The bacterial tRNA-modification protein TsaE poses a mixed chemical problem at this site. An exposed phenylalanine and nearby aliphatic side chains offer nonpolar surface, but they lie among charged residues, a polar loop and a strand edge whose backbone needs hydrogen-bond partners when covered.

Target: MPPMTSANGELDIVSHGSAQTHRIGMRLGSMFTGGEIVLLDGDLGAGKTVLARGIAEGLGVTDPVTSPTFTIIHEYEGRLPLAHIDLYRLSGNGDISPTGIDDYLRGDGVTVVEWPGRAPDYFPEDHLLIAMRHLSESKRGLQFVPRGQKWRDCVGRLAREAFGG

Starting 90-residue minibinder: MYYIVYRRGRIVQVFKGDEQIIEIAEEIMREIEENAEESEETRELKRLLRQAMELVSRGLTKNPEGLRKLEELDYKISPLRAKIRAKLAQ

Predicted complex (target, then binder):
Amino acid sequence: MPPMTSANGELDIVSHGSAQTHRIGMRLGSMFTGGEIVLLDGDLGAGKTVLARGIAEGLGVTDPVTSPTFTIIHEYEGRLPLAHIDLYRLSGNGDISPTGIDDYLRGDGVTVVEWPGRAPDYFPEDHLLIAMRHLSESKRGLQFVPRGQKWRDCVGRLAREAFGG
Amino acid sequence: MYYIVYRRGRIVQVFKGDEQIIEIAEEIMREIEENAEESEETRELKRLLRQAMELVSRGLTKNPEGLRKLEELDYKISPLRAKIRAKLAQ
């Protein structure tokens, strides 16, 4: 059976509701082994935090995972450490060099970043970008853009598991 | 303006500036006063928000212990806000 991924390893899925977005996140998080960087790009309401919660549950995190209010980074513990980073309110010019996020990006845990476009070119090459789009009231487009062989393998596995749906 | 917290000898957290913290807290307070019925959750959220604003007004965000307290508040405020918002959507 041909894989559903493109020649570049990309995968494009339509989620038909927040429950499906969450389950996709859970499948993804269940595959992680440490050192993963996931970049969640999309407008407000595109489902980024729903997907982040799914990833966290796939890691076995039991705490409620939500976007930070006064901080930029929330840490959680599952079978791997999880850092949830939200750059939404990072001001223009994009200088985040004095933050602590480099330690997470180089670490052995899982790092999930919302609004990565606030800091373009900041992230290591080996990452998964998930571009999320609002398609309709219940439907969201999720485009998985793997960077690096580990991520191409990961997205390929996700495509096989989602194919039968 | 952003503040940085050291834990375990490393930079591990970034906070929004004092003025932004106050603005966000007031925005959230207004949101729940205008849209939500009084409940245990709304009372607790308002209490936590007032504590965050007090840290700022007392200048306590200028030291590591004050910032640590603000981070503790953030971990409590964020999910409680999300829970209240979910009820409003029902």

All structures and all effects of sequence changes here are computed predictions, not measurements.

At the start, the binder's second strand pairs with the backbone of target F70 and I72. Binder I21, I24, A25, A52, L70 and I77 surround target F70, while D74 and S78 on the binder's third helix hydrogen-bond to the loop carrying it. Every replacement is made in the binder, on the working design, meaning the best so far.

## Design 1: I28V + S78D

I28V + S78D ranks far worse than the start. In the first helix, V28 loses a marginal contact with target T69. Binder D78 still bonds to target T69 but no longer to S67, and binder Y75 and P79 lose their contacts. The third helix may be unsettled, though either replacement could be responsible.

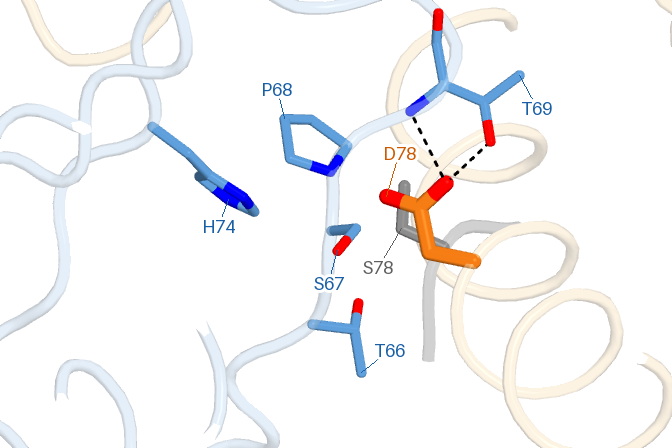
S78D beside target S67, P68 and T69, with the old side chain gray, the new one orange and target residues blue. Here and below, any dashes link polar atoms that lie close in one sampled model; the text counts only contacts that most of the models share.

## Design 2: Y2Q + R7F + K16M

Y2Q + R7F + K16M is predicted to be deleterious. Near the binder's N-terminus, Q2 loses tyrosine's contacts with target R89 and L90. On the second strand, M16 keeps the pairing but drops a hydrogen bond to the target T69 backbone. Position 7 has no stable contact either way, so the lost bonds are a plausible cost.

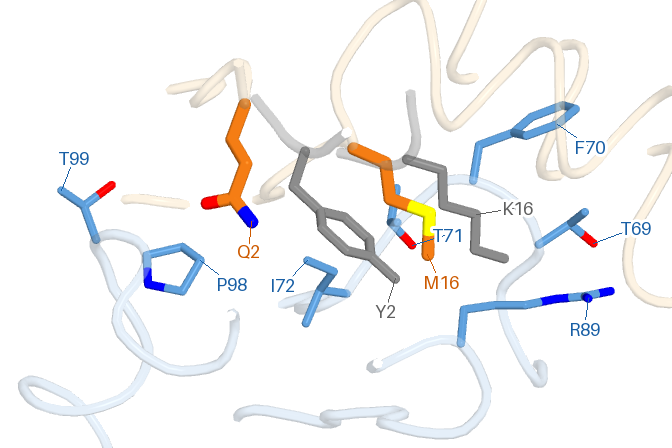
K16M and Y2Q with target T69, F70, I72, R89 and P98.

## Design 3: V12D + A25H

V12D + A25H is predicted to be severely damaging, and the binder cannot be placed reliably. Previously, binder V12 bonds through its backbone to target Y104, and A25 touches target F70. Histidine may crowd that ring, or aspartate may be repelled by nearby target acids.

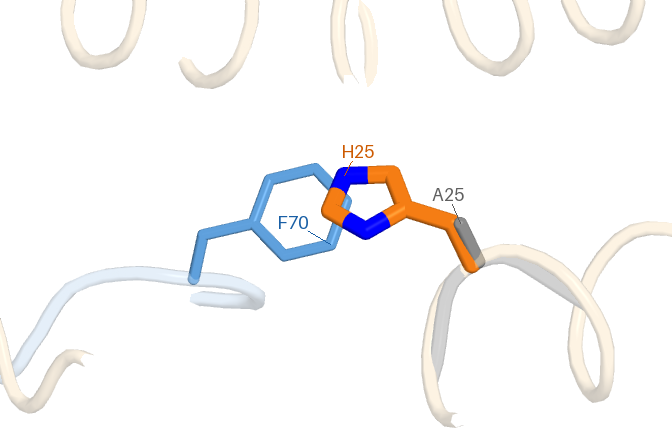
A25H laid onto the earlier design's pose, beside target F70.

## Design 4: I11R + Q20R

I11R + Q20R ranks better and becomes the working design. On the second strand, R11 trades isoleucine's contact with target G100 for a salt bridge to target E75. In the first helix, R20 sits near the like-charged target R89, which glutamine only grazes. The salt bridge seems the likelier benefit, although neither replacement is tested alone.

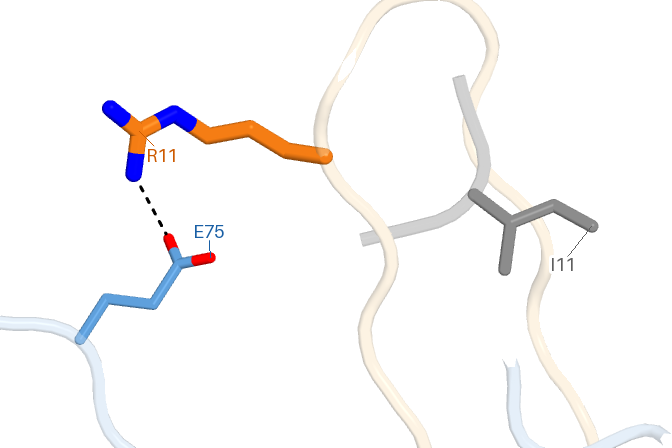
I11R near target E75, with the old binder laid onto the new pose.

## Design 5: V12R + A82E

V12R + A82E ranks worse than the working design. Binder R12 exchanges contact with target G100 for a salt bridge to target D103, while E82 touches target T66 as alanine does. These contacts do not explain the decline.

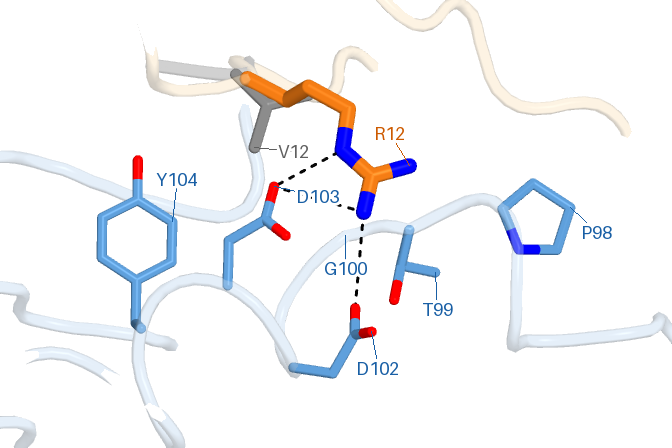
V12R with target G100, D103 and Y104.

## Design 6: D74H + S78N

D74H + S78N is predicted to be strongly deleterious, leaving no dependable complex. In the working design, D74 hydrogen-bonds to target T69, F70, T71 and H74, and S78 to target S67 and T69. Larger side chains may not fit this close polar network.

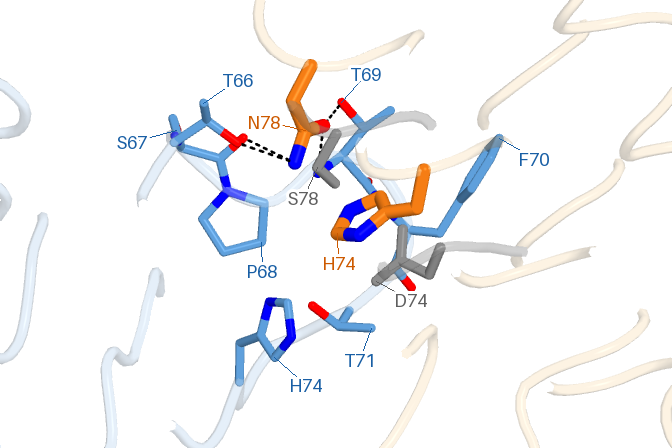
D74H and S78N with target S67, T69, F70, T71 and H74.

## Design 7: Y2R + R11Y + I21W

Y2R + R11Y + I21W ranks much worse. Position 2, already disengaged in the working design, stays so. Binder Y11 forfeits the salt bridge to target E75, and Q13 loses target T71 and I73. These losses appear to outweigh a new hydrogen bond from binder W21 to the target F70 backbone.

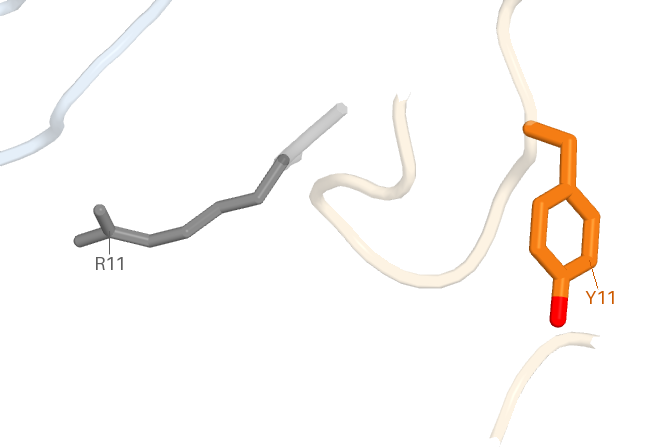
R11Y with the old binder laid onto the new pose and no target residue close enough to draw.

## Design 8: R11I + K16L

R11I + K16L is predicted to be damaging. Binder I11 rests against target Y104 instead of bridging to target E75, a role binder R10 takes up. Like methionine earlier, binder L16 gains contact with target I72 but cannot bond to target T69. The added nonpolar contact apparently fails to repay the polar losses.

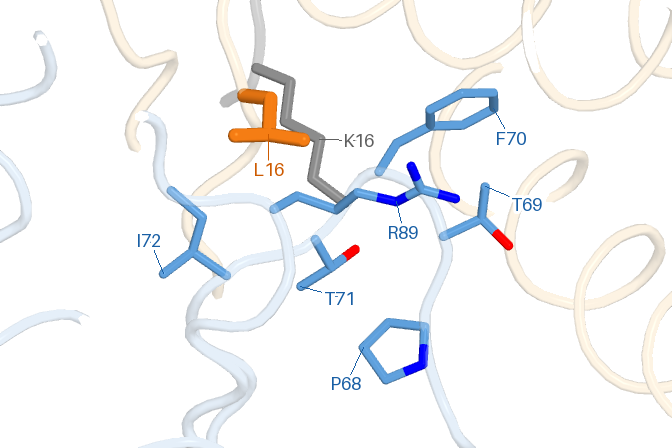
K16L with target T69, F70, I72 and R89.

## Design 9: F15R + S78H

F15R + S78H ranks far worse, with no trustworthy placement. Arginine puts a charge where binder F15 covers target T71, and histidine puts a ring where the small S78 bonds to the target loop. Either could disrupt the fit.

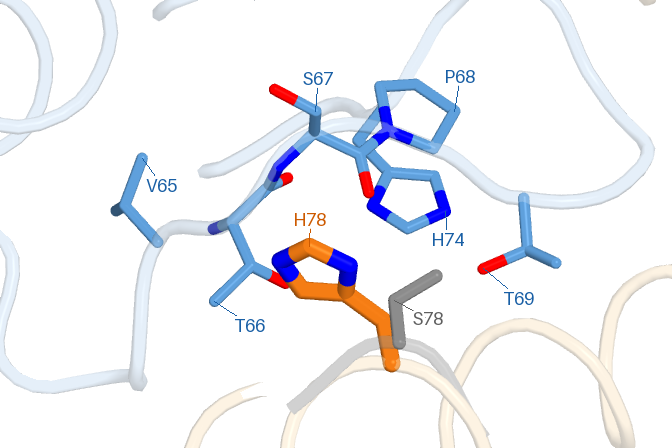
S78H laid onto the earlier design's pose, near target T66, S67, P68 and T69.

## Design 10: Y2F + L49D + I77Y

Y2F + L49D + I77Y is predicted to be highly damaging, and the docking becomes uncertain. Beforehand, L49 in the binder's second helix grazes target F70, and I77 lies against target T69 and F70. A carboxylate or a bulkier ring probably suits this nonpolar pocket poorly.

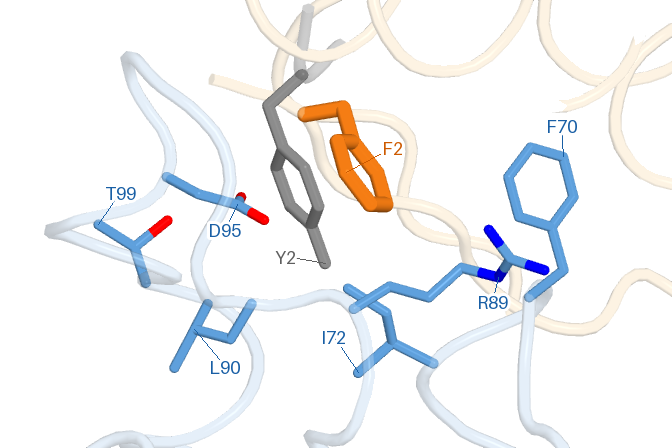
Y2F with target I72, R89, L90 and T99.

## Design 11: Y2F + V14L + Y75F

With Y2F + V14L + Y75F, the design ranks far worse. The binder shifts, and L14 touches target F70 instead of pairing with target I72. Binder F75 loses tyrosine's bond to the target E75 backbone. Binder F2 gains target I72, P98 and T99, seemingly too little to offset the disturbed strand.

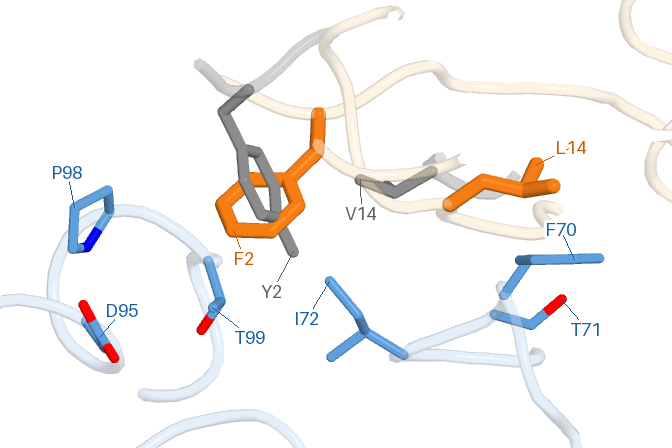
V14L and Y2F near target F70, I72, P98 and T99, with the old binder laid onto the new pose.

## Design 12: Y2V + D74S

Y2V + D74S is predicted to be strongly deleterious and gives no reliable arrangement. Since binder Y2 has no lasting contact, suspicion falls on losing D74's bonds to the target loop. Both larger and smaller substitutes accompany steep declines, suggesting that aspartate's charge and reach matter.

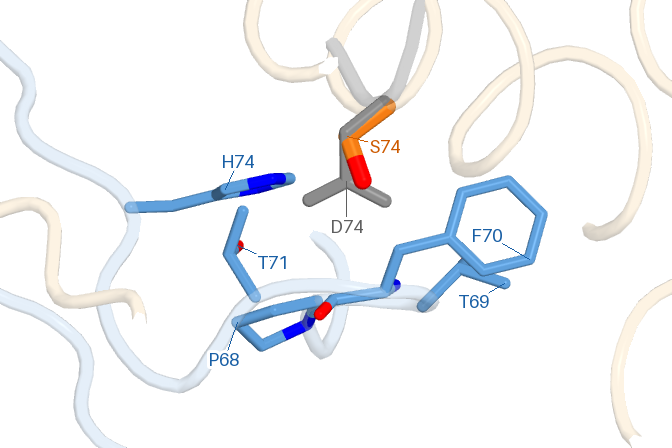
D74S laid onto the earlier design's pose, with target T69, F70, T71 and H74.

## Design 13: V12R + K16Y + S39D

V12R + K16Y + S39D is predicted to be advantageous, and all three are carried forward. Binder Y16 keeps the strand pairing and, while losing target T69, reaches target I72 and L90 and bonds to the backbone of target R89 and L90.

The pose shifts: binder R12 pairs backbones and forms a salt bridge with target E75, binder R11 moves to target D63, and binder Y3 engages target D95 and P98. In a binder loop, D39 makes no stable contact. V12R also appears in the poorer design 5, so its value may depend on this pose.

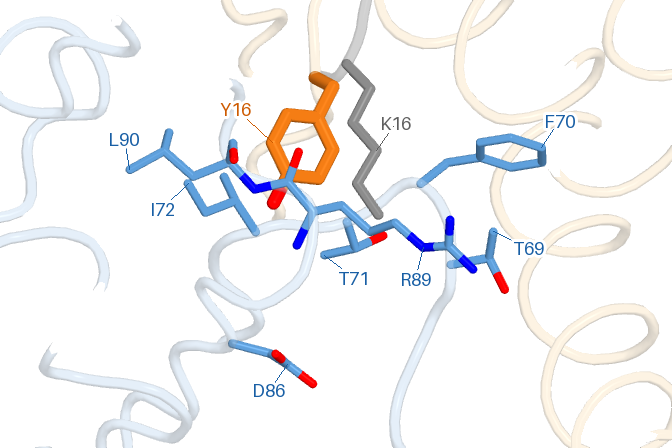
K16Y with target F70, I72, R89 and L90.

## Design 14: F15V + I21L

F15V + I21L ranks much worse than the new working design. Both positions still touch target F70, but binder Q13 and D74 lose hydrogen bonds to target T71. Altered side-chain shapes may loosen the neighbouring polar fit, though the contacts only partly explain so large a drop.

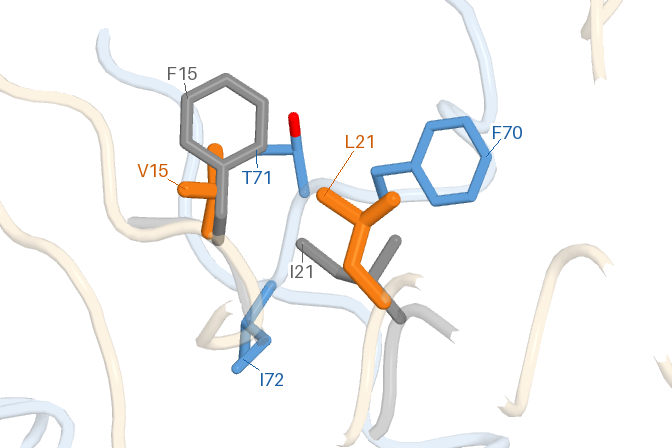
F15V and I21L with target F70, T71 and I72.

## Design 15: M1Q + S78D

M1Q + S78D is predicted to be beneficial and becomes the working design. Binder residue 1 only skims the target before and after. Binder D78 keeps a bond to the target S67 backbone and gains a salt bridge to target R53, while binder R81 takes over bonding to target T69. That bridge is absent in design 1, so the shifted pose, or retaining I28, may account for the different outcome.

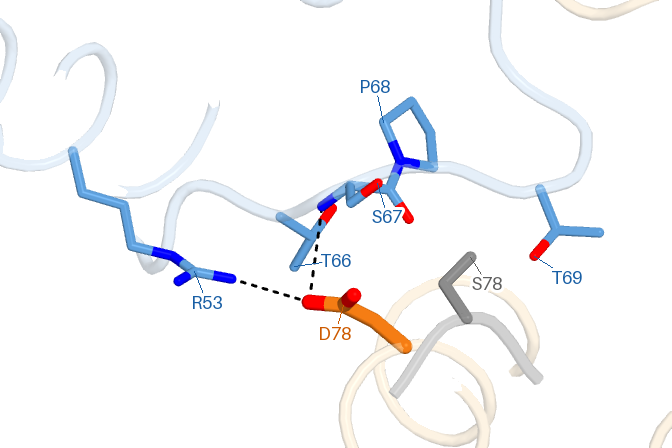
S78D with target R53, T66, S67 and T69.

## Design 16: R12D + I21F

R12D + I21F ranks far worse. Binder D12 loses arginine's backbone pairing, its salt bridges to target E75 and D103, and its bond to target Y104. Charge repulsion is a likely cause, although the larger binder F21, still against target F70, may contribute.

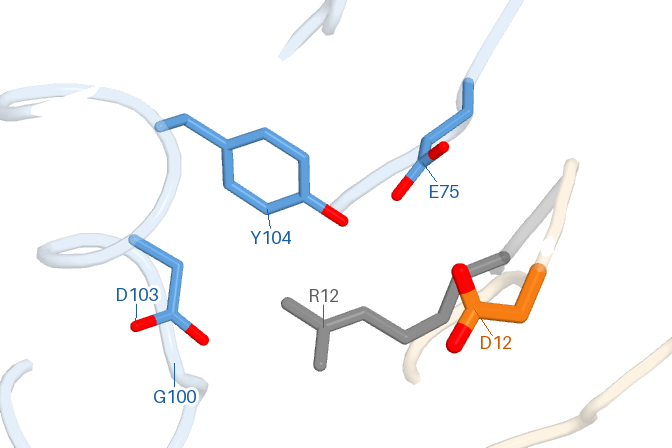
R12D with target E75, D103 and Y104.

## Design 17: Y3F + Y16K + R20K

Y3F + Y16K + R20K is predicted to be severely damaging. On the first strand, F3 lacks the hydroxyl for bonding to the target D95 backbone. Binder K16 regains target T69 but gives up side-chain contact with target F70 and L90, while binder K20 only brushes target R89 and S91. The two tyrosines seem useful for combining broad nonpolar contact with a polar tip.

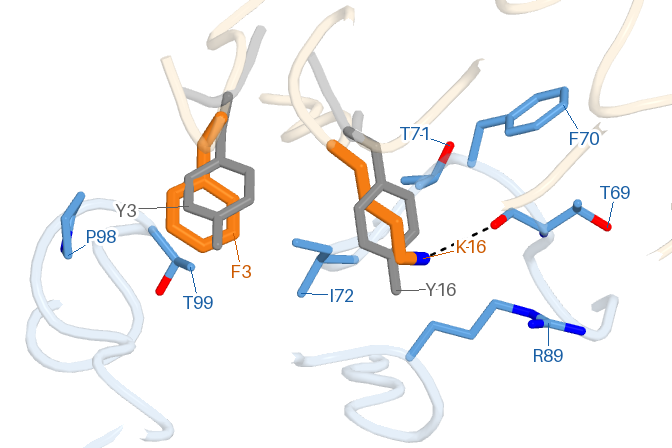
Y16K and Y3F with target T69, F70, I72, R89 and P98.

## What the predictions favor

Design 15 is the best overall and ranks far better than the start, carrying M1Q + I11R + V12R + K16Y + Q20R + S39D + S78D.

Final sequence: QYYIVYRRGRRRQVFYGDERIIEIAEEIMREIEENAEEDEETRELKRLLRQAMELVSRGLTKNPEGLRKLEELDYKIDPLRAKIRAKLAQ

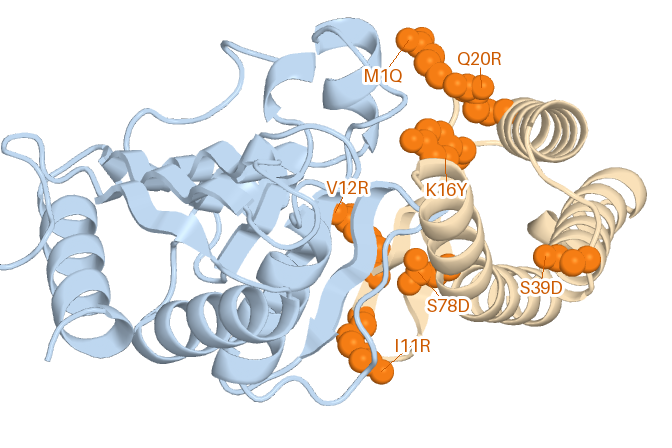
The final complex, with the target pale blue, the binder pale orange and side chains that differ from the start as orange spheres.

The predictions favor a nonpolar pocket around target F70, formed by binder F15, I21, I24, A25, A52, L70 and I77, beside a strand that pairs with the target through positions 12, 14 and 16. Tyrosines at binder 3 and 16 cover target I72 and L90. Arginines at binder 11 and 12 meet the acidic target D63, E75 and D103. Binder D74 anchors the target loop, and aspartate at 78 appears suitable when it can reach target R53.

They disfavor designs that put an acid at binder 12, replace D74, enlarge V14, or add charge or bulk to the pocket, where even modest changes of shape accompany a large decline. Because replacements always come in groups, each of these single-position preferences remains an inference.